Substitutions in a minibinder against a Roadblock/LAMTOR2 protein

The surface our binder covers is mostly helical: a strip of leucine, methionine, valine, phenylalanine and isoleucine, with a loop alongside and charged residues at both ends. It belongs to a Roadblock/LAMTOR2 domain-containing protein from Nitrososphaeria.

Here is the target: MDFDNKDFANNHCKHIRELDPLIRFVGIANGMGTLVGTSYREQLNPLMDDDETKLYAMQAVFRAEIREDFQKNLGALNYSVGKYDKLIRATIPLKSVSESKYYILISFDVEANSIFIIENKVLKYIKLLAQE

And here is the starting minibinder, 81 residues long: SKKEEVIARLNDWKDFLYEFKDSLRELKEATKKKGGPNAPEIIAIIDKDLALADMFIDGAQDFIEELEEEVEEERAERENN

Predicted starting complex, target first:
């Protein structure tokens, strides 16, 4: 499981995005907030350009790492969701079999039932990924 | 330009991170003075977050420098064409 391999990371981003038609974008970022893979919905008119997305990824990973400060007290952080007027964003720590930390970054159409999609589709995919 | 807008937002982000570090340092000093059975745990979290902020300040500066080079390249191309 080498998410530093761009083809590997891009392929998994694509598979996650294809789990539901209401997913707009999937990215995988490392523990420094650098995107190592991405997949955009085809024919999407994106709300953010590539540079804005890189800034978002840095800030999303930082927020996730701060939230992880209380895992001793609260148990593992499973995901976080931010709902904007125009879209829904989610950050999911990838509890990888590797020593390196990664985070899945997802954008949904605003009408999506994001919690349902995460719980029933994305987290199940991640469990299969952890089995190799 | 869009790149110049992102540079400005990155600089604002760095300013926030420096202010965050200042707040953490104040909390760390207060925790040391108060003491108690949880003080070592709280200080360890603060120290981790200080290091995390430093890492992201460095990352933001690197990204700013990349964007500044791209903006200068775009300006030079317009003036030569």
């Amino acid at each position: 499981m080498d998410f530093d391999n761009k083809d590997f990371a891009n392929n998994h981003c694509k598979h996650i995005r294809e789990l539901d038609p209401l997913i707009r974008f999937v990215g995988i970022a490392n523990g420094m907030g650098t995107l190592v893979g991405t997949s955009y919905r085809e024919q999407l008119n994106p709300l953010m350009d590539d540079d804005e997305t890189k800034l978002y990824a840095m800030q999303a990973v930082f927020r996730a790492e701060i939230r992880e400060d209380f895992q001793k007290n609260l148990g593992a952080l499973n995901y976080s969701v931010g709902k904007y007027d125009k879209l829904i964003r989610a950050t999911i720590p990838l509890k990888s079999v590797s020593e390196s930390k990664y985070y899945i970054l997802i954008s949904f159409d605003v009408e999506a039932n994001s919690i349902f999609i995460i719980e029933n589709k994305v987290l199940k995919y991640i469990k299969l990924l952890a089995q190799e | 330009s869009k790149k110049e807008e992102v540079i400005a937002r990155l600089n604002d982000w760095k300013d926030f991170l420096y202010e965050f570090k200042d707040s953490l340092r104040e909390l760390k000093e207060a925790t040391k003075k108060k003491g108690g059975p949880n003080a070592p745990e709280i200080i360890a979290i603060i120290d981790k977050d200080l290091a995390l902020a430093d890492m992201f300040i460095d990352g933001a500066q690197d990204f700013i420098e990349e964007l500044e080079e791209e903006v200068e390249e775009e300006r030079a191309e317009r003036e030569n064409n």

Two binder helices lie against this strip, which runs from target D51 and E52, past target F62, to target D69 and K72. I'll always mark the target's residues as such; the rest are the binder's. A script chooses the substitutions and applies them to the best sequence so far, which we'll call the working design. Nothing here has been measured in a laboratory: the structures and the effects on binding are all computed.

1. We begin with F to W at position 16, in the first helix, where the phenylalanine has no steady contact with the target. Under this substitution, the interface is predicted to become neither stronger nor weaker. The larger ring does reach target F62, but apparently adds little by itself, and we keep the starting sequence.

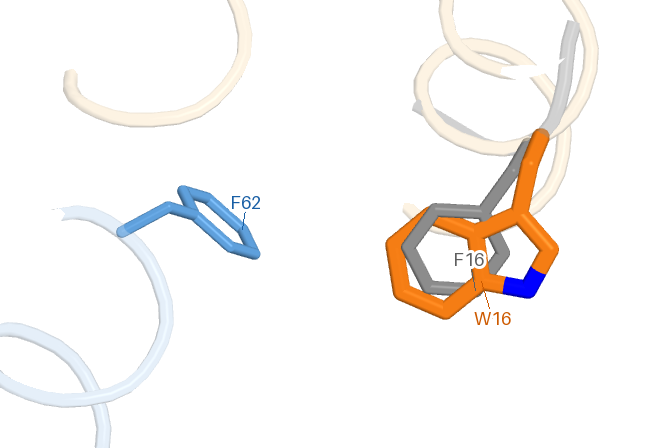
F to W at position 16, with the old side chain in gray, the new one in orange and target F62 in blue. Here and below, any dashes link polar atoms that lie close in one sampled model; the text counts only contacts that most of the models share.

2. Next is F to L at position 56, in the second helix, where the ring sits among target M32, M58, V61 and F62. In predicted binding, this variant is severely impaired. It cannot be placed reliably on the target, so we have no new contacts to inspect. Leucine is hydrophobic too, but probably cannot fill the space that the ring occupies.

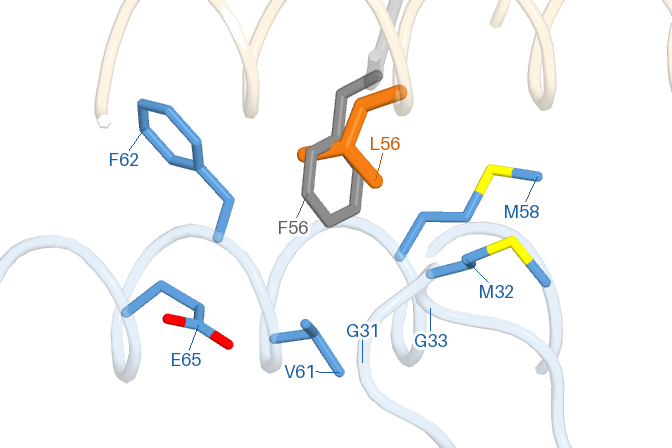
F to L at position 56, with target residues including M32, M58, V61 and F62.

3. Now take L to A at position 10, where the first helix rests a leucine on target L55. Applied to the working design, this substitution is predicted to favor binding. The alanine only grazes target L55, and R9 loses its packing there, but W13 now reaches that leucine and F63 meets target M58. Removing bulk may let the aromatic residues settle closer. We carry A10 forward.

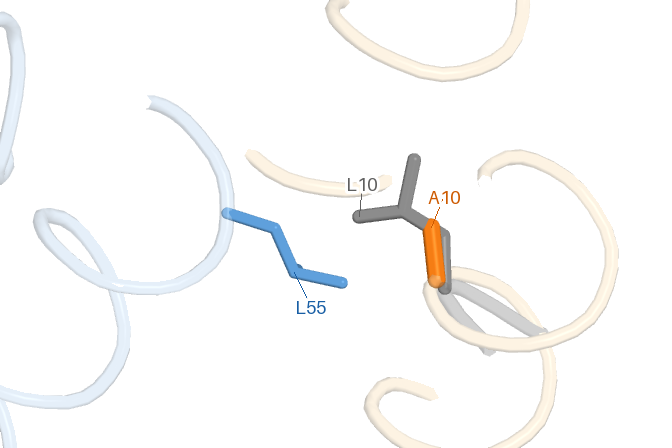
L to A at position 10, beside target L55.

4. This design has E to V at position 69, a second-helix site with no lasting target contact. Modelled recognition of the target is about the same. The valine finds no partner either, which may explain the indifference, although A10 makes fuller contact with target L55. We keep the glutamate.

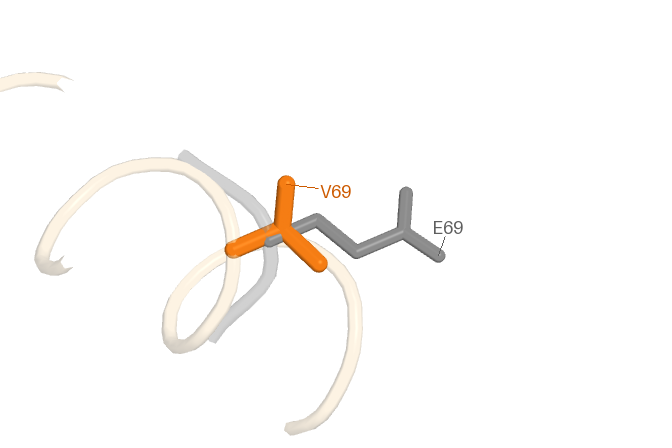
E to V at position 69, with no target residue near enough to draw.

5. A turn further along comes E to A at position 72, another glutamate without a steady partner on the target. What happens to predicted binding is that it stays put. The alanine is also clear of the interface, so this charge seems to matter little, and the working design stands.

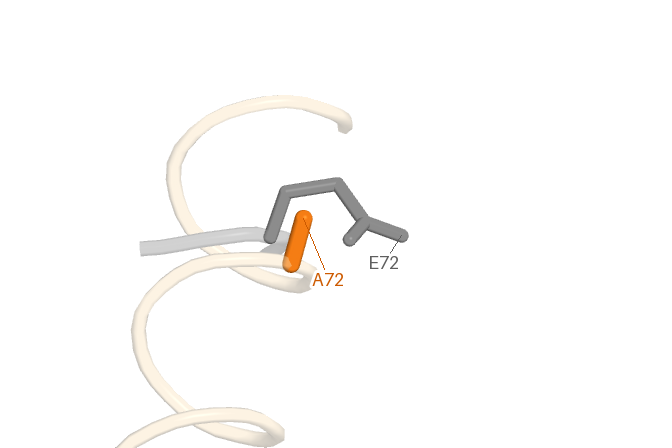
E to A at position 72, with no target residue within drawing distance.

6. Consider L to K at position 67, where the second helix just brushes target D51. Carrying the lysine, the binder is expected to attach with about equal firmness. K67 lies against target D51 and forms a salt bridge with it, but also comes close to the positive target K54. Attraction and repulsion may roughly cancel, and we stay with leucine.

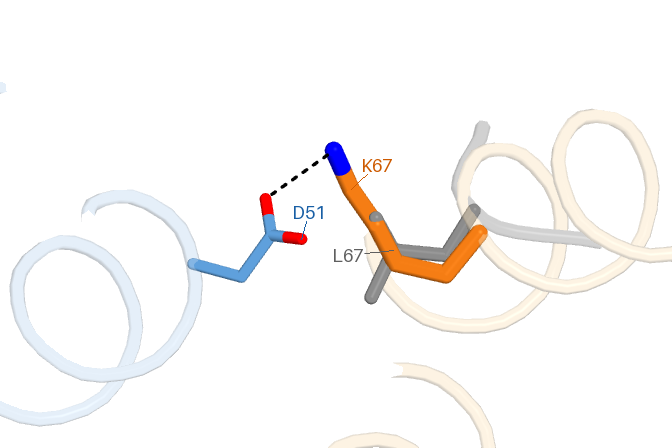
L to K at position 67, beside target D51.

7. At the start of the first helix we have K to R at position 2. The lysine leans on target D49 and forms salt bridges with target D49 and E52. Under this substitution, the computed interface is about as strong as before. Arginine keeps only the bridge to target D49, suggesting that the exact pairing matters little while the charge remains. We retain lysine.

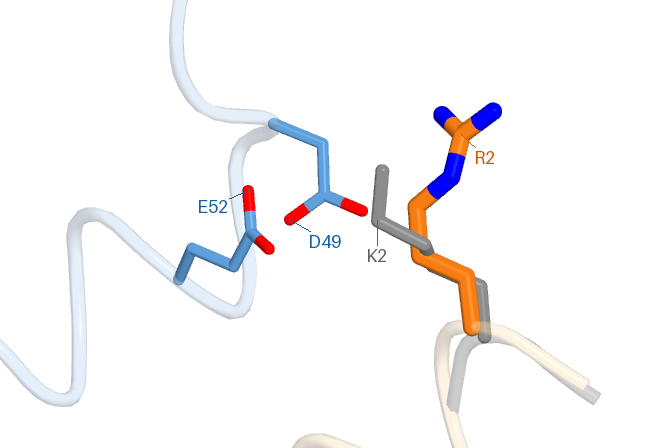
K to R at position 2, with target D49 and E52.

8. Here the second helix takes I to G at position 45, D to Y at position 49 and A to L at position 53. I45 rests on target D69, the binder's D49 lies against target I66 and near target D69, and A53 skims target F62. As for binding, the variant is predicted to be impaired. Y49 hydrogen-bonds to target D69 and L53 presses on target F62, but G45 loses contact. Also gone are F20's packing against target I66, E41's salt bridge to target K72 and K48's hydrogen bond to the backbone of target E65. Glycine may loosen the helix, or the added bulk may displace it; we cannot separate these effects.

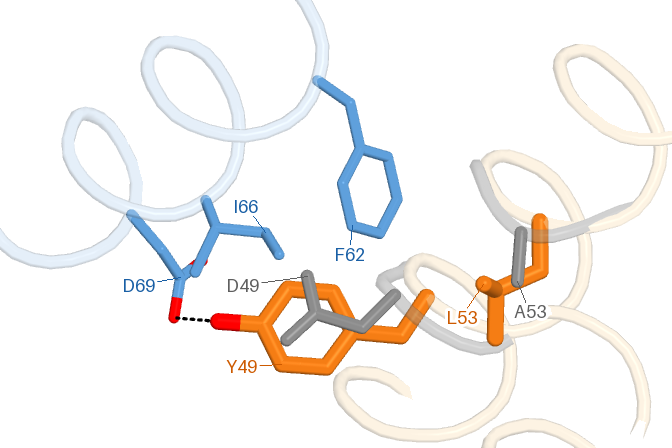
D to Y at position 49 and A to L at position 53, with target F62, I66 and D69.

9. We turn to L to H at position 52, where the second helix fits a leucine against target F62, E65 and I66. Applied to the working design, histidine disfavors binding in the prediction. Of those partners it keeps only target E65, and K48 loses its hydrogen bond to that residue's backbone. A polar ring is probably a poor match for this largely hydrophobic spot.

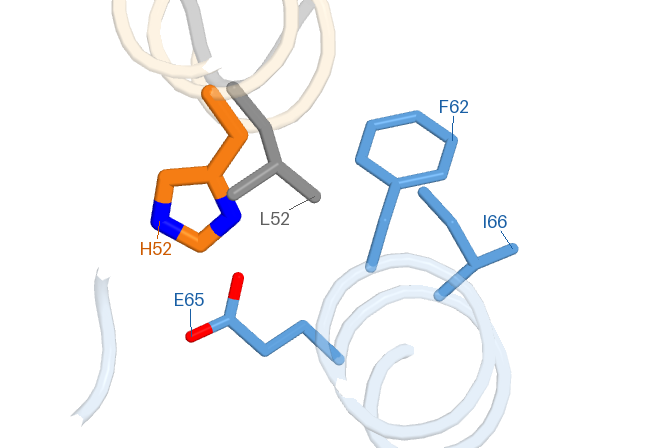
L to H at position 52, among target F62, E65 and I66.

10. This design combines P to D at position 40, L to I at position 52 and F to L at position 63, all in the second helix. P40 has no steady partner, L52 has those we just saw, and F63 lies on target K54 and M58. Predicted recognition of the target is poorer. D40 stays unengaged, L63 adds target L55, and E66 gains a salt bridge to target K54. However, I52 lets go of target E65, and K48 again loses its backbone hydrogen bond. Isoleucine's branching may fit less well, though any of the substitutions could be responsible.

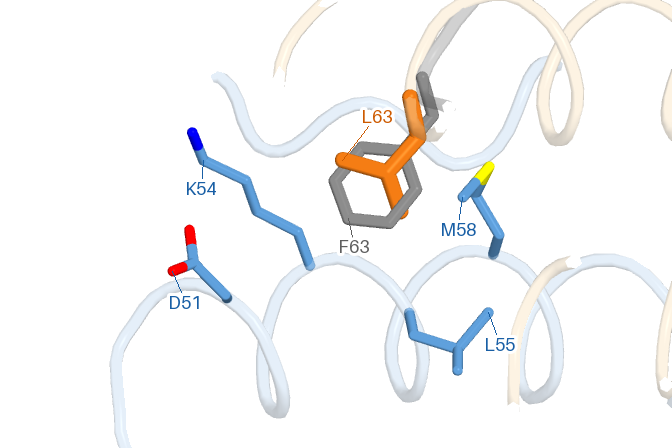
F to L at position 63, with target D51, K54, L55 and M58.

11. Back in the first helix, we try W to R at position 13, where the tryptophan spans target L55, Q59 and F62. What happens to computed binding is that it goes down sharply. No dependable bound arrangement emerges. The likely trouble is that a flexible, charged side chain cannot replace a broad ring over a mostly nonpolar surface.

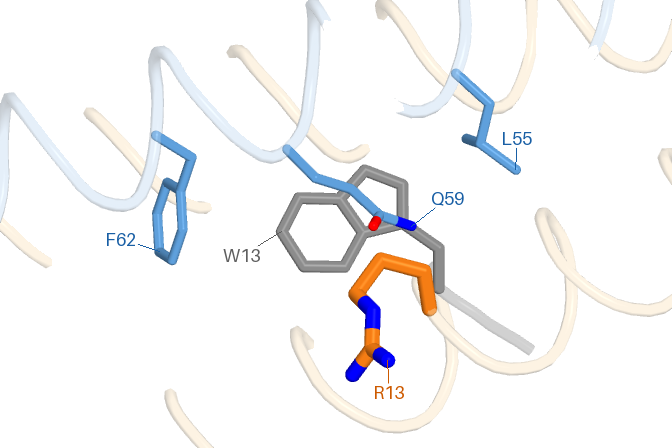
W to R at position 13, with target L55, Q59 and F62.

12. Now comes L to V at position 67, the leucine in glancing contact with target D51. Carrying valine, the binder is expected to attach less firmly. The light touch remains, and A10 and F63 even gain packing against target L55, so the contacts don't explain the loss. Perhaps it reflects valine's lower preference for helices than either leucine or lysine.

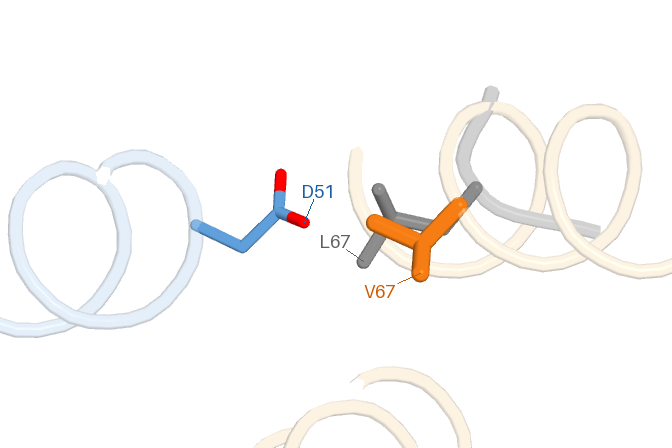
L to V at position 67, beside target D51.

13. Take together K to Y at position 2, V to L at position 6 and E to Q at position 41. K2 pairs with target D49 and E52, V6 sits on target D51, and E41 pairs with target K72. Under these substitutions, the interface is predicted to become much weaker. Y2 touches and hydrogen-bonds to target D49, L6 covers target D51 and E52, and Q41 hardly reaches target K72. Losing salt bridges at both ends of the strip is a plausible cause, though no single substitution is isolated.

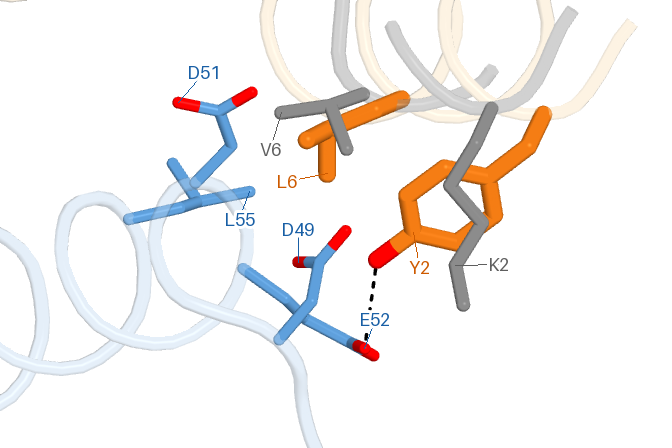
V to L at position 6 and K to Y at position 2, with target D49, D51, E52 and L55.

14. Another combination brings V to S at position 6, A to N at position 60 and L to F at position 67. V6 rests on target D51, which L67 brushes, while A60 grazes target M58. Binding-wise, the modelled variant is badly impaired. Its placement is too uncertain to give us contacts. Polar groups near the packed surface, or extra bulk at its edge, might be at fault.

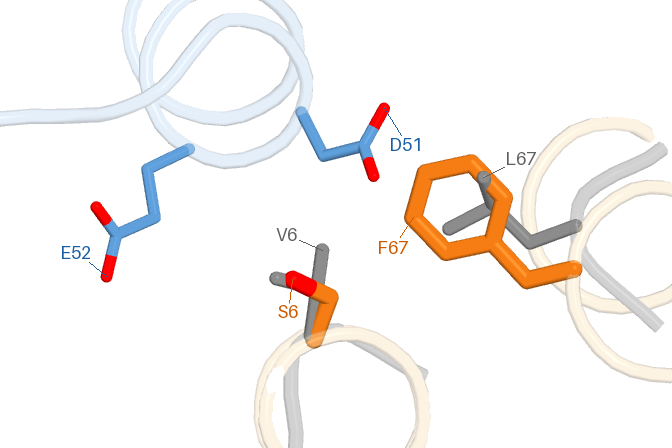
V to S at position 6 and L to F at position 67, with target D51 and E52.

15. With F to Y at position 56, we add a hydroxyl to the ring lodged among target M32, M58, V61 and F62. Applied to the working design, this is predicted to disfavor binding. Tyrosine hydrogen-bonds to the backbone of target G31 and G33 in the loop, but gives up target V61. Those bonds may not repay the cost of burying a hydroxyl. Leucine fares worse still, so the site seems to prefer a ring, ideally a nonpolar one.

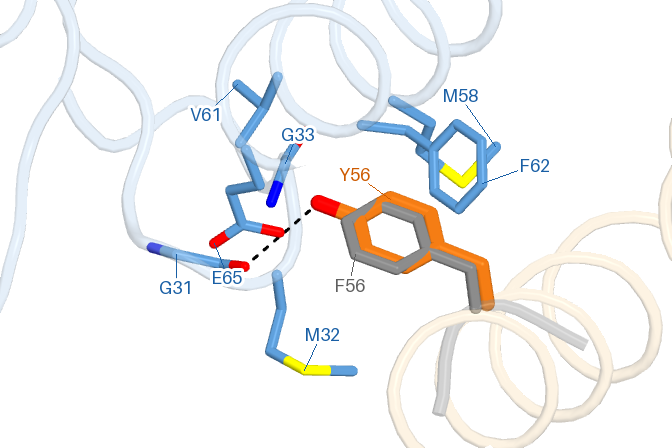
F to Y at position 56, with target residues including G31, M32, G33, M58, V61 and F62.

16. The first helix now takes R to M at position 9, F to W at position 16 and K to M at position 21. R9 forms a salt bridge with target E52; the other two have no steady contact. In this variant, predicted recognition of the target is better. M9 trades the bridge for packing against target L55, W16 reaches target F62, and M21 stays off the interface. Elsewhere, A10 meets target L55, W13 adds target M58, and I45 adds target F70. Broader hydrophobic coverage probably helps, but since W16 alone makes little difference in design 1, we credit the set and carry all three forward.

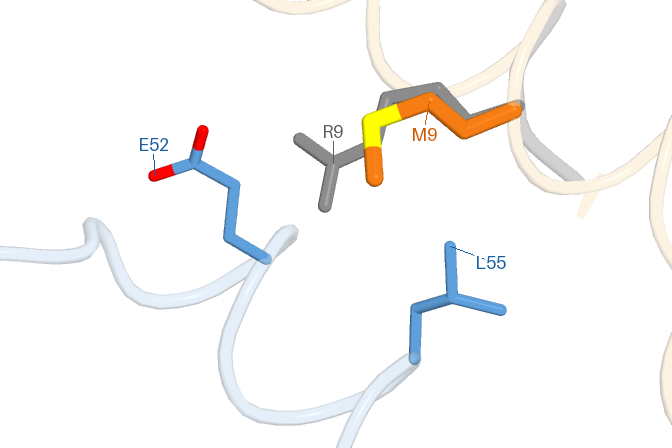
R to M at position 9, with target E52 and L55.

17. Near the start of the second helix is N to D at position 38, an asparagine with no lasting target contact. What happens to predicted binding is that it goes up. The aspartate has no steady partner either, so the contacts offer no explanation. A negative charge near a helix's amino end can stabilize it, which might apply here. D38 joins the working design.

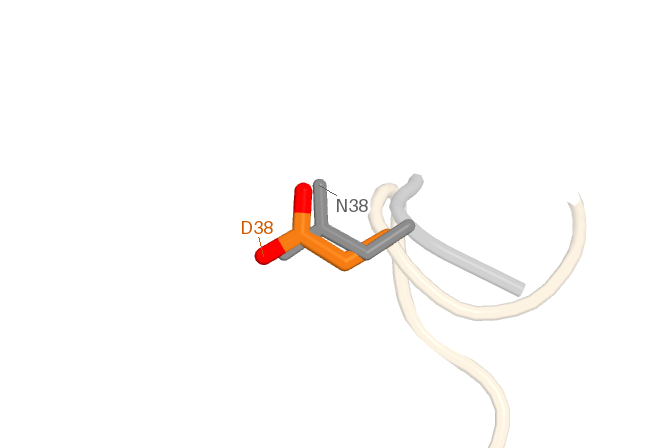
N to D at position 38, with no target residue close enough to show.

18. We move to G to Q at position 59, where the second helix only skims target M58. Carrying glutamine, the binder is expected to hold on with much the same firmness. The new side chain lies against target M32 and hydrogen-bonds to its backbone. Immobilizing a flexible, polar side chain may cost about what those contacts earn, and we keep glycine.

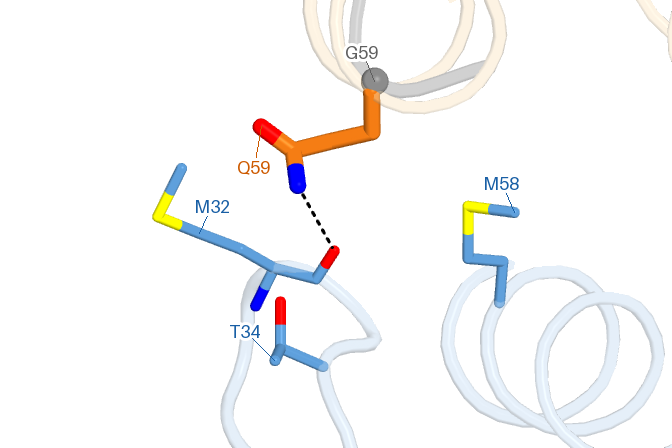
G to Q at position 59, with target M32, T34 and M58.

19. Consider D to A at position 49, where the binder's aspartate lies against target I66 and near the like charge of target D69. Under this substitution, the interface is predicted to become far weaker. Alanine scarcely reaches target I66, F20 loses that same partner, K48 loses its hydrogen bond to the backbone of target E65, and F63 leaves target D51. The aspartate may help seat the binder in a way that outweighs the apparent repulsion, and it stays.

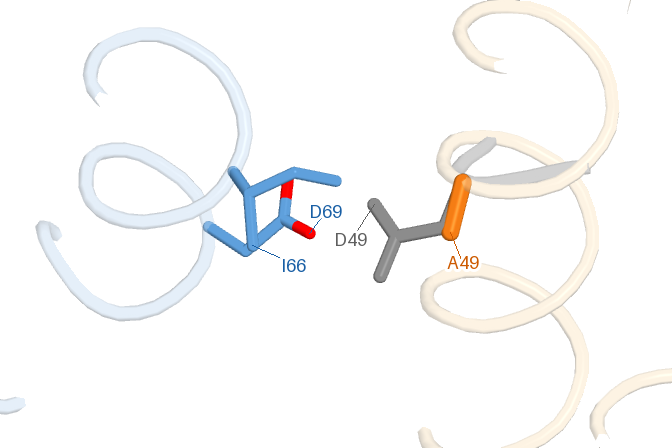
D to A at position 49, with target I66 and D69.

The best overall is design 17, which is predicted to bind far better than the start and has a confidently modelled interface. It carries R to M at position 9, L to A at position 10, F to W at position 16, K to M at position 21 and N to D at position 38.

Its sequence is: SKKEEVIAMANDWKDWLYEFMDSLRELKEATKKKGGPDAPEIIAIIDKDLALADMFIDGAQDFIEELEEEVEEERAERENN

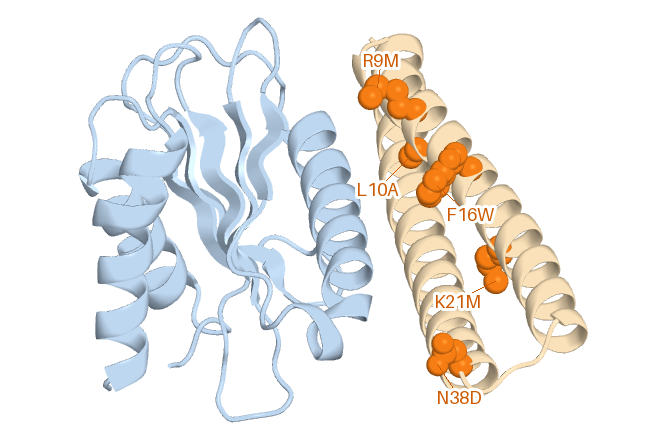
The whole final complex, with the target in pale blue, the binder in pale orange and the side chains that differ from the start as orange spheres.

So what does this target want? The predictions favor a closely fitted hydrophobic center: tryptophan at 13 across target L55, M58, Q59 and F62, phenylalanine at 56 among target M32, M58, V61 and F62, and leucine at 52 against target F62, E65 and I66. L17, F20, M55 and F63 extend that packing. Beside target L55 they favor a small residue at 10, and they favor M9, W16 and M21 as a group. Away from the interface, they prefer aspartate to asparagine at 38.

At the rim, the favored designs keep positive side chains at 2 and 3 for the target's acidic end, E41 opposite target K72, I45 and K48 against target D69, and the binder's D49 on target I66. K48's hydrogen bond to the backbone of target E65 disappears in several poorer designs, so it looks worth preserving.

The predictions argue against charged or polar replacements in the center, smaller side chains at 49 or 56, and valine at 67. They also caution against judging a substitution by one contact, since a new hydrogen bond or the removal of a like charge can come with lost packing and weaker predicted binding.